The target is an Hsp20 family protein from a Candidatus Bathyarchaeota archaeon.

Target sequence: MKEPEPLIDIFQNGDNIMVVAELKGFRKENIKARVEKRRLVLSANAHGRSYHKILSLPKAVVPESMRMAYKNGVVEIILKKAIEAKAIKELAG

Starting nanobody sequence: DVQLVESGGGLVQPGGSLRLSCAASGRSFSSLAMGWFRQAPGKEREFVVAILSDGETWDAVSLEGRFTISRDNAKNTVYLQINSLRPEDTAVYYCASLNRKDLYGLSLARVYDYWGQGTLVTVSS

This is the structural model for those sequences.
């Protein structure tokens, strides 16, 4: 039952955060990701196997920007960094 | 067919800085994405930072922005500036090239086409 944790990489540029996880043995429809500001919840569930991980992100992200690909046992999730609320207020004012 | 040679490694003190170089030979350097990876003894090769052909950079979040990549297309060279060095940064640092424009697999060592032989960075404890 206890599997080694999959390898996870988080990397970024100026506008985006990329999360890469090796999750072999699942199908894309078995993999779910959701984001809450600076947290990414990654889970996968198939008969006989389950995976659940909460990841801290370096910045808040726009949840609607999330895109996910699953290829060759690797999940890639890209998220756009959120614009700070302070900056939005200054533009509105 | 690209050949990559790293240089600039050595012994440094914690909190110090070091600049590594990777000289590339062969064709089409300006069209390549270039990356730096590192490998500590007994561990798997770890992504550090990459620069795309258009100059956009991507860096590993776990390294807290202490690693900066740059390129000089006139000299066919990429650089890795390492700041605020820590003992856990001790590793062999590898330069690698990827002949693609997209982001898929940028952090995955197995997708890079050519590799240098590495340069050792030792940070005293």
């Amino acid at each position: 039952m206890k599997e080694p944790e999959p390898l996870i990489d988080i990397f970024q540029n100026g506008d985006n955060i990329m999360v890469v996880a090796e999750l072999k043995g699942f199908r894309k429809e078995n993999i779910k990701a959701r984001v809450e500001k600076r947290r990414l919840v990654l889970s996968a569930n198939a008969h006989g196997r389950s995976y659940h991980k909460i990841l801290s992100l370096p910045k808040a992200v726009v949840p609607e920007s999330m895109r996910m690909a699953y290829k060759n046992g690797v999940v890639e999730i890209i998220l756009k960094k959120a614009i700070e609320a302070k900056a939005i207020k200054e533009l509105a004012g | 067919d690209v050949q990559l040679v790293e240089s600039g490694g050595g012994l440094v003190q914690p909190g110090g800085s070091l600049r590594l170089s990777c000289a590339a030979s062969g064709r089409s350097f300006s069209s390549l994405a270039m990356g730096w990876f590192r490998q500590a003894p007994g561990k798997e090769r770890e992504f550090v930072v990459a620069i795309l052909s258009d100059g956009e950079t991507w860096d590993a979040v776990s390294l807290e922005g202490r690693f900066t990549i740059s390129r000089d297309n006139a000299k066919n060279t990429v650089y890795l500036q390492i700041n605020s060095l820590r003992p856990e940064d001790t590793a062999v640092y590898y330069c690698a090239s990827l002949n693609r424009k997209d982001l898929y697999g940028l952090s995955l060592a197995r997708v890079y086409d050519y590799w240098g032989q590495g340069t050792l960075v030792t940070v005293s404890s």

All structures and effects of sequence changes described here are computed predictions, not measurements.

The first step changes the binder's Glu56 to Gly in CDR2 and Ser107 to Ala in CDR3. Glu56 hydrogen-bonds to target Asn13, and Ser107 rests against target Phe11. Bearing these substitutions, the binder is predicted to bind far less strongly. It has no reliable placement on the target, so neither change can be singled out. The starting sequence remains the baseline, the design to build on until a variant outperforms it.

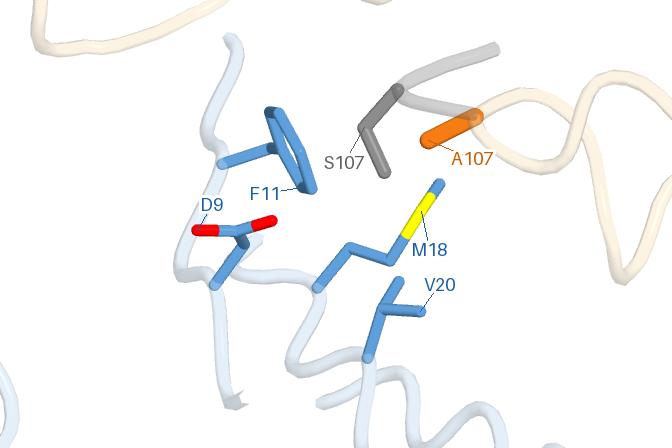
Ser107 to Ala, with the old side chain gray, the new one orange, and target Asp9, Phe11, Met18 and Val20 blue. Only one of the repeated predictions is pictured each time, with dashes for its possible hydrogen bonds; some don't hold up in repeat predictions, and the text doesn't count them.

The next step changes Thr57 to His, at a CDR2 position that only grazes target Gln12 and Asn13. The predicted outcome, compared with the baseline, is a loss. No dependable pose emerges, and the light contacts of threonine do little to explain why.

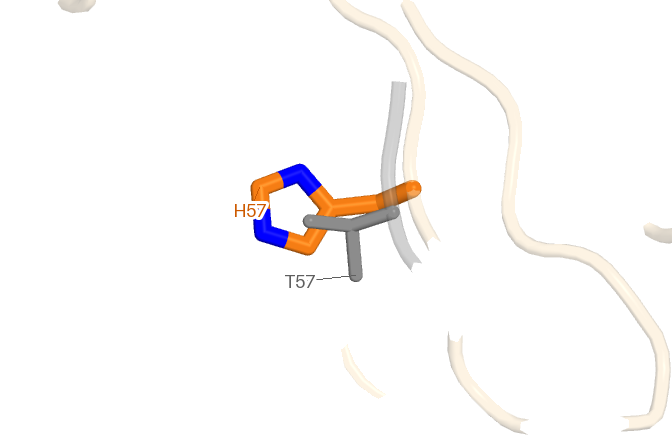
Thr57 to His, with no target residue near enough to draw.

Glu56 to Ile is then paired with Tyr104 to Arg in CDR3. Glu56 bonds to target Asn13, while Tyr104 lies against target Lys71 and Glu76 and hydrogen-bonds to the Lys71 backbone. Were the binder to take on both, the expected result would be weaker binding. The pose is uncertain, but replacing two hydrogen-bonding residues at once may remove too much support.

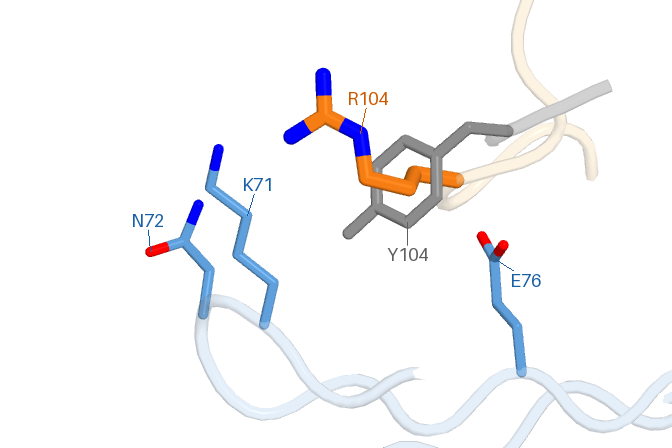
Tyr104 to Arg, beside target Lys71, Asn72 and Glu76.

The same contacts with target Asn13, Lys71 and Glu76 are at stake in Glu56 to Thr with Tyr104 to Asp. If these are engineered into the binder, the target is predicted to find it a looser partner. Again the complex cannot be modelled with confidence. Possibly the shorter side chains fail to reproduce the original contacts.

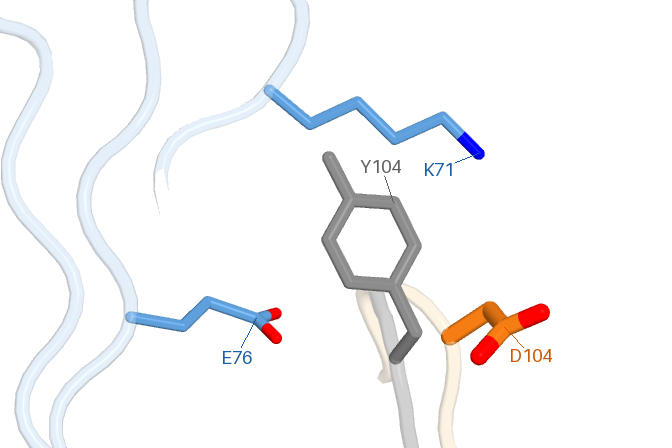
Tyr104 to Asp, laid onto the baseline pose, with target Lys71 and Glu76.

Next come Glu56 to Asp and, in CDR3, Arg110 to Lys. Glu56 bonds to target Asn13, and Arg110 forms a salt bridge with target Glu22. With these substitutions, the binder is predicted to bind far more strongly, and it becomes the baseline. Asp56 keeps the hydrogen bond and packing with Asn13, while Lys110 only brushes Glu22. Both charges are preserved, and the shorter aspartate may hold its partner with less flexibility, but the credit cannot be divided between the changes.

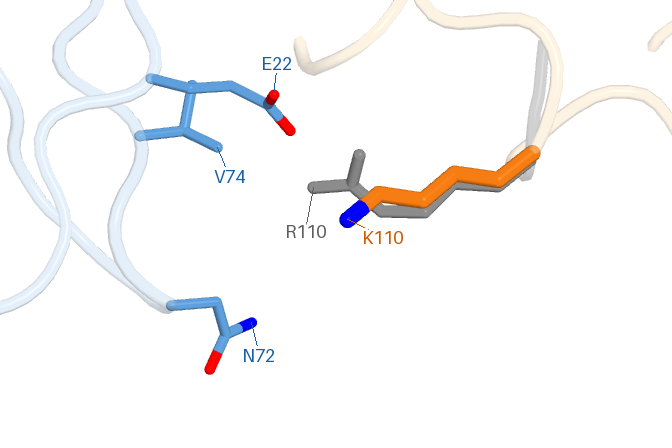
Arg110 to Lys, near target Glu22, Asn72 and Val74.

Within CDR3, the following step changes Gly105 to Ser and Leu106 to Phe. The Gly105 backbone hydrogen-bonds to target Glu76, and Leu106 sits against target Phe11. Relative to the new baseline, the computed outcome is a large loss. Ser105 hardly meets Glu76, Phe106 lies on target Met18 instead, and binder Ser107 loses its baseline hydrogen bond to target Asp9. Although binder Ala60 picks up Phe11, the added bulk probably unseats the loop.

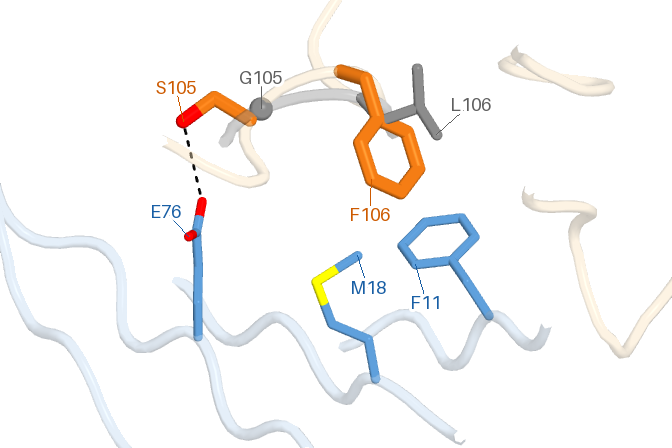
Gly105 to Ser and Leu106 to Phe, with target Phe11, Met18 and Glu76.

Tyr104 to Asp is now combined with Leu108 to Phe. In this baseline, Tyr104 leans on target Lys71 and Glu76, and Leu108 skims target Asp9 and Val20. Were the binder to adopt the pair, predicted binding would fall sharply. Phe108 settles against Val20, but Asp104 sits close to the negatively charged Glu76. Repulsion and the missing aromatic ring are plausible causes.

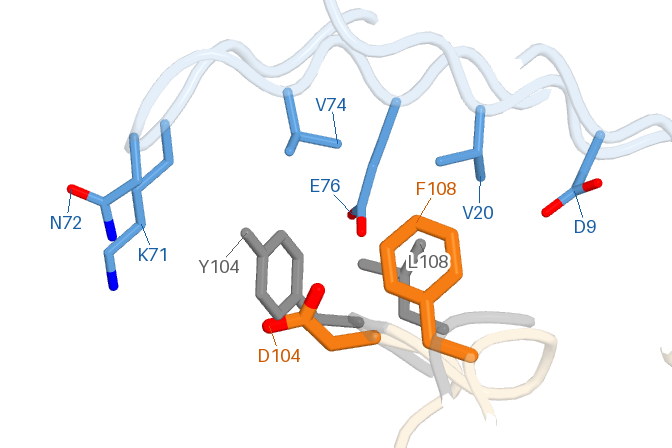
Tyr104 to Asp and Leu108 to Phe, with target Asp9, Val20, Lys71 and Glu76.

Another step changes Asp59 to Glu in CDR2 and Leu106 to Asn. Asp59 makes a backbone-to-backbone hydrogen bond with target Gln12, and Leu106 touches target Phe11. With both built in, the target is expected to find the binder a much looser partner. Glu59 keeps the backbone bond and adds contact with Gln12, but Asn106 leaves Phe11 and scarcely reaches target Met18. Binder Leu103 and Ser107 lose target Met18 and Asp9, respectively. A polar amide is probably a poor substitute for leucine against an aromatic ring.

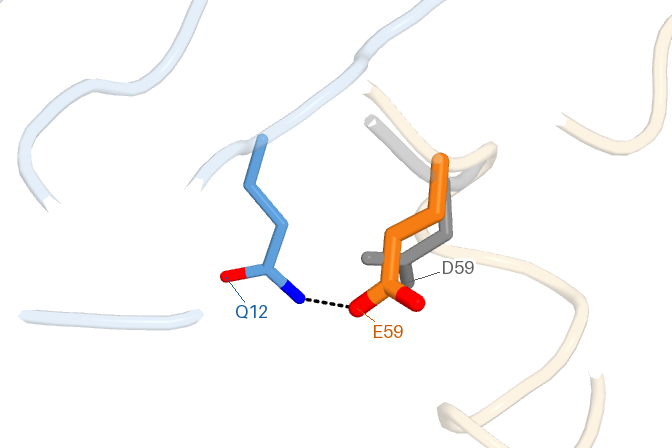
Asp59 to Glu, beside target Gln12.

Leu98 to Gly alters a CDR3 residue with no consistent target contact. Bearing this substitution, the binder is predicted to bind more strongly, and the change is carried forward. Gly98 makes no steady contact either, but binder Tyr104 gains hydrogen bonds to the backbone of target Ala69 and Glu76, while binder Leu103 leaves target Met18. The effect seems indirect: glycine may let the loop settle differently.

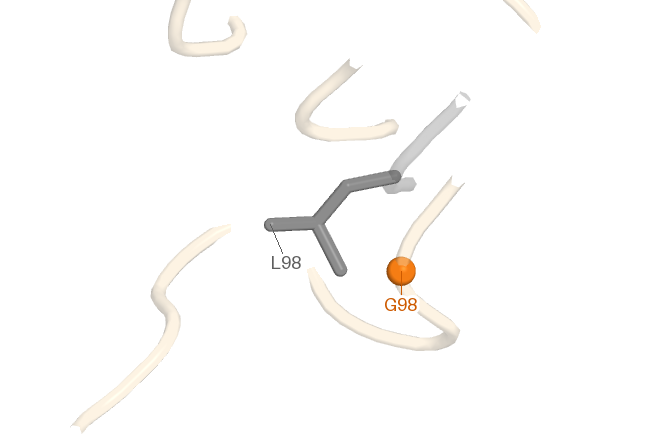
Leu98 to Gly, with no target residue within drawing range.

Tyr104 to Phe removes a single hydroxyl. The tyrosine now hydrogen-bonds to the backbone of target Ala69, Tyr70, Val74 and Glu76, and packs against Ala69, Lys71, Val74 and Glu76. The predicted outcome against the baseline is a wash, so tyrosine stays. Phe104 covers all these residues without the hydrogen bonds, suggesting that the ring supplies most of this position's value.

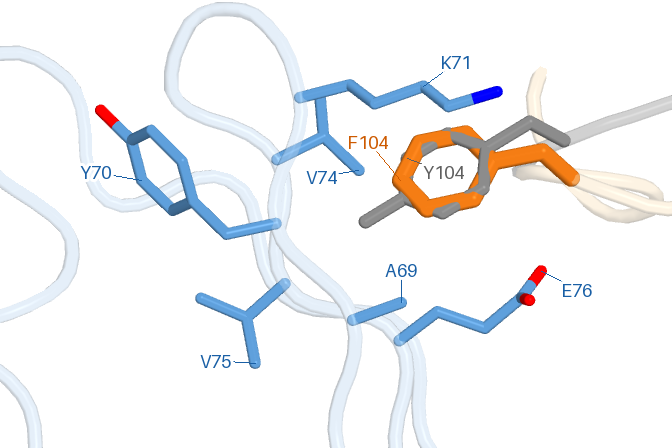
Tyr104 to Phe, among target Ala69, Tyr70, Lys71, Val74 and Glu76.

The next step joins Tyr104 to Phe with Ala33 to His in CDR1. Tyr104 has the contacts just described, and Ala33 has no stable ones. Were the binder to take on both, the modelled result would be improved binding, so both enter the baseline. Phe104 retains the packing, binder Asp102 gains a salt bridge with target Lys71, and binder Lys110 loses one it had formed with target Glu22. Since Phe104 alone is neutral, His33 likely helps, by itself or together with it. It has no steady target contact, so the mechanism is unclear.

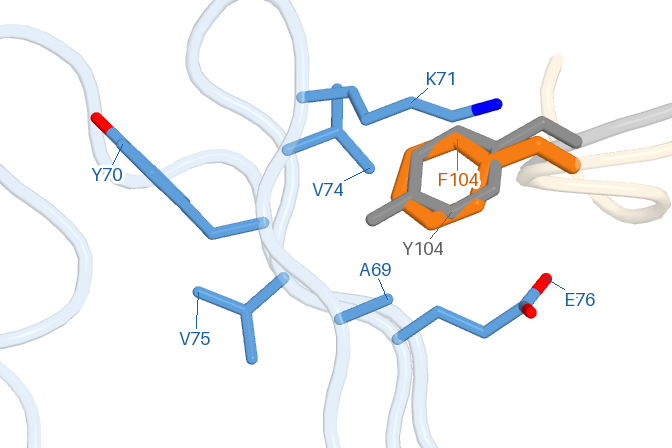
Tyr104 to Phe in the paired variant, with target Ala69, Lys71, Val74 and Glu76.

Asp59 to Asn and Gly105 to Tyr replace residues whose backbones bond to target Gln12 and Glu76, respectively. If both are introduced, the target is predicted to find a far looser partner. Asn59 keeps its bond, but Tyr105 trades the Glu76 bond for packing on target Val74, and binder Leu108 loses target Val20 and Val74. The large ring may crowd out that leucine.

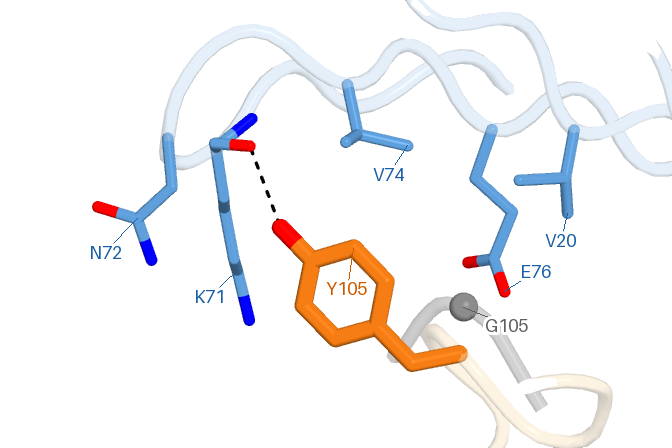
Gly105 to Tyr, near target Val20, Lys71, Val74 and Glu76.

Phe104 to Gln comes with Gly105 to Pro. Phe104 covers target Ala69, Lys71, Val74 and Glu76, and Gly105 bonds to Glu76. Carrying these substitutions, the binder is expected to bind far less strongly. Gln104 only grazes Glu76, Pro105 presses on target Val20 and Glu76 without the bond, and binder Asp102 loses its salt bridge. Proline has no backbone NH to donate, which probably compounds the loss of the aromatic ring.

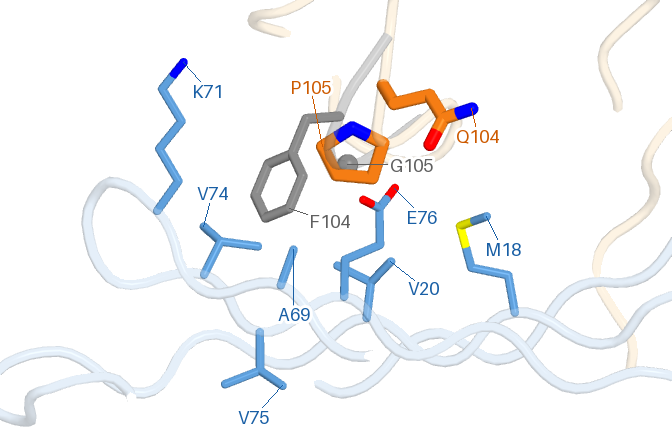
Phe104 to Gln and Gly105 to Pro, with target Val20, Ala69, Lys71, Val74 and Glu76.

Asp56 to Thr, made alone, replaces the residue that hydrogen-bonds to and lies against target Asn13. Compared with the baseline, the computed outcome is a large loss. Thr56 hardly reaches Asn13, and neither a new backbone bond from binder Thr57 to Asn13 nor a restored bridge from binder Lys110 to target Glu22 compensates. A carboxylate seems to suit the asparagine amide better than a short, branched alcohol does.

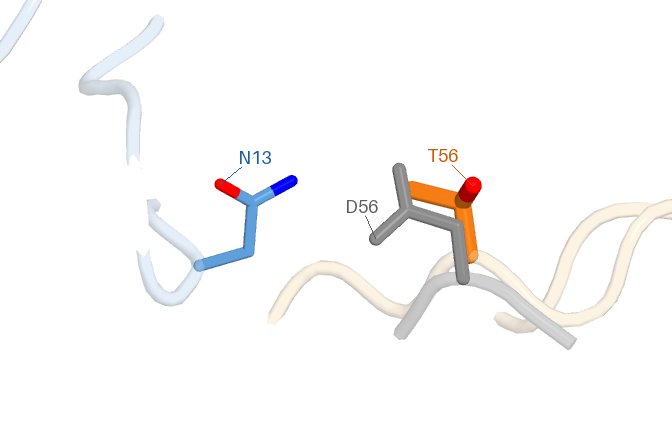
Asp56 to Thr, beside target Asn13.

The following step changes Phe104 to Tyr and Ser107 to Tyr. Phe104 occupies the patch around target Val74, while Ser107 bonds to target Asp9 and touches target Phe11. Were the binder to accept both, predicted binding would drop steeply. The pose shifts: Tyr107 lies across target Phe11, Met18 and Val20 and bonds to target Glu76, and Tyr104 moves toward target Ile78. The binder's Gly105 bond and Asp102 bridge disappear. Because tyrosine and phenylalanine performed alike at 104 earlier, bulk at 107 is the likelier cause.

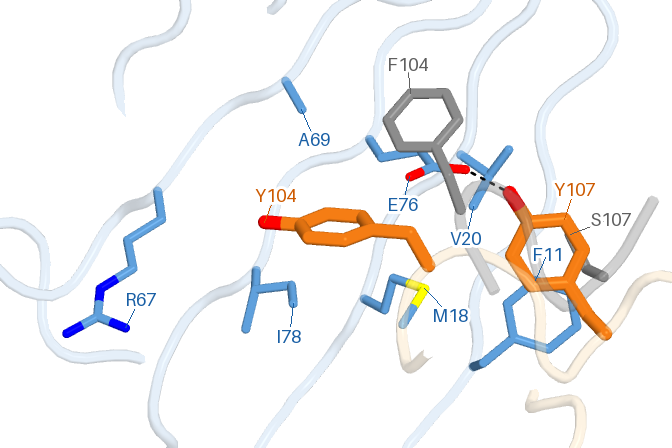
Phe104 to Tyr and Ser107 to Tyr, with target Phe11, Met18, Val20, Ala69, Glu76 and Ile78.

Phe104 to Asn is paired with Leu108 to Met. Phe104 covers its usual patch, and Leu108 rests on target Val20, Glu22 and Val74. With these engineered in, the target is expected to find the binder a much weaker partner. Met108 preserves the leucine's contacts, whereas Asn104 gives up the packing and makes only a backbone hydrogen bond to target Glu76. This again points to the missing ring.

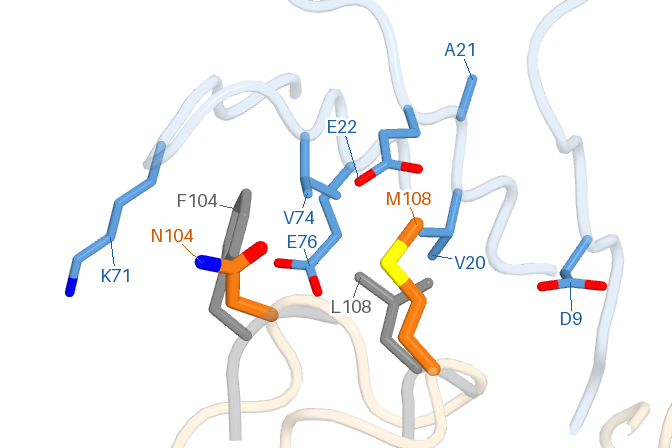
Phe104 to Asn and Leu108 to Met, with target Val20, Glu22, Lys71, Val74 and Glu76.

Asp59 to Gly and Gly105 to Ser revisit the backbone bonds to target Gln12 and Glu76. Bearing both, the binder is predicted to bind less strongly. Gly59 keeps its bond, which needs no side chain, but Ser105 merely brushes target Val20, Val74 and Glu76. Even a small side chain at 105 may disturb the loop's fit, though added flexibility at 59 could contribute.

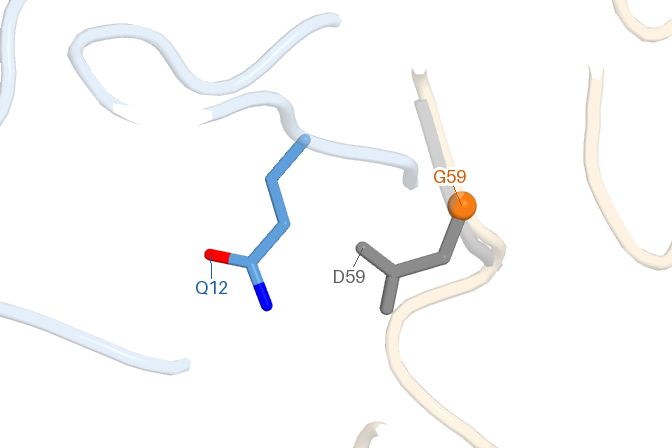
Asp59 to Gly, beside target Gln12.

Tyr112 to Trp enlarges a CDR3 residue that has no lasting contact with the target. The modelled outcome is essentially a wash, and the baseline stands. The bridge from binder Lys110 to target Glu22 returns, but Trp112 also stays out of steady contact, which probably explains the tolerance.

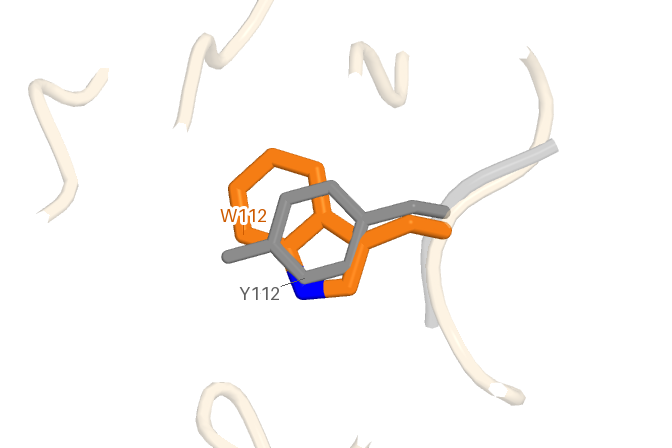
Tyr112 to Trp, with no target residue close enough to show.

Phe104 to Tyr is next combined with Gly105 to Phe, altering the ring on target Ala69, Lys71 and Val74 and the neighbor that bonds to target Glu76. Were the binder to take on these changes, the predicted result would be a large loss. Tyr104 now lies on target Glu76 and Ile78, while Phe105 takes over Lys71 and keeps the backbone bond. Binder Asp56, Leu106 and Ser107 each lose an interaction, with target Asn13, Phe11 and Asp9 respectively. Bulk at 105 seems to disturb the wider interface even when the bond survives.

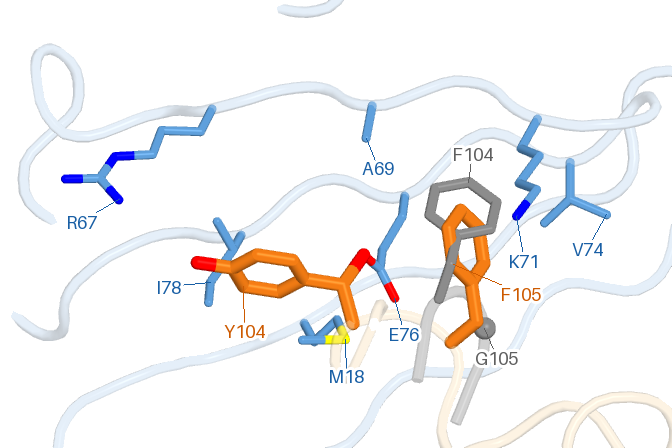
Phe104 to Tyr and Gly105 to Phe, with target Ala69, Lys71, Val74, Glu76 and Ile78.

The best design overall carries Ala33 to His, Glu56 to Asp, Leu98 to Gly, Tyr104 to Phe and Arg110 to Lys. Its interface is confidently modelled, and it is predicted to bind far better than the starting nanobody.

Final sequence: DVQLVESGGGLVQPGGSLRLSCAASGRSFSSLHMGWFRQAPGKEREFVVAILSDGDTWDAVSLEGRFTISRDNAKNTVYLQINSLRPEDTAVYYCASGNRKDLFGLSLAKVYDYWGQGTLVTVSS

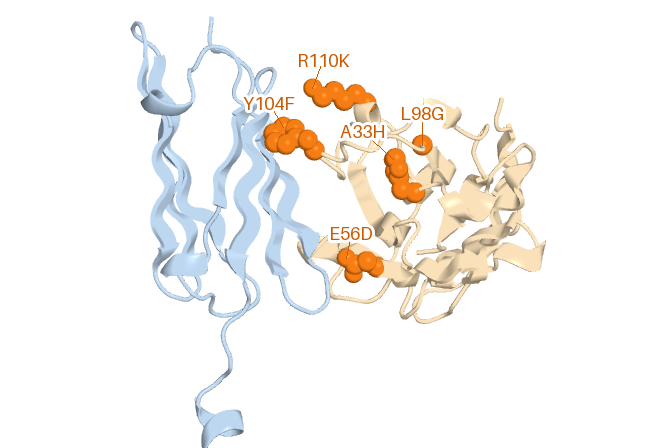
The final complex, with the target pale blue, the binder pale orange and the side chains that differ from the start as orange spheres.

The predictions favor a binder that holds this target's strands in two ways. On one side, binder Asp59 and Val61 pair backbone to backbone with target Gln12 and Ile10, while binder Phe47 and Trp58 cover target Phe11. Of these, only position 59 is varied, and its bond survives each replacement. Nearby, an acidic side chain at binder position 56, aspartate in the best design, is favored against target Asn13.

On the other side, the predictions favor a closely fitted CDR3: an aromatic ring at 104 over target Ala69, Lys71 and Val74, glycine at 105 beside target Glu76, leucine at 106 on target Phe11, a small hydroxyl at 107 for target Asp9, and a hydrophobic side chain at 108 on target Val20 and Val74. Binder Asp102 adds a salt bridge to target Lys71, whereas the bridge to target Glu22 appears dispensable. Binder Gly98 and His33 seem to help indirectly.

Variants are predicted to fare worse when they lose the acid at binder position 56, put histidine at 57, replace the ring at 104 with a charged or amide group, give up glycine at 105, or add bulk at 106 or 107. Most of this evidence comes from paired changes, so the preferences seen repeatedly, at 56, 104 and 105, are the best supported.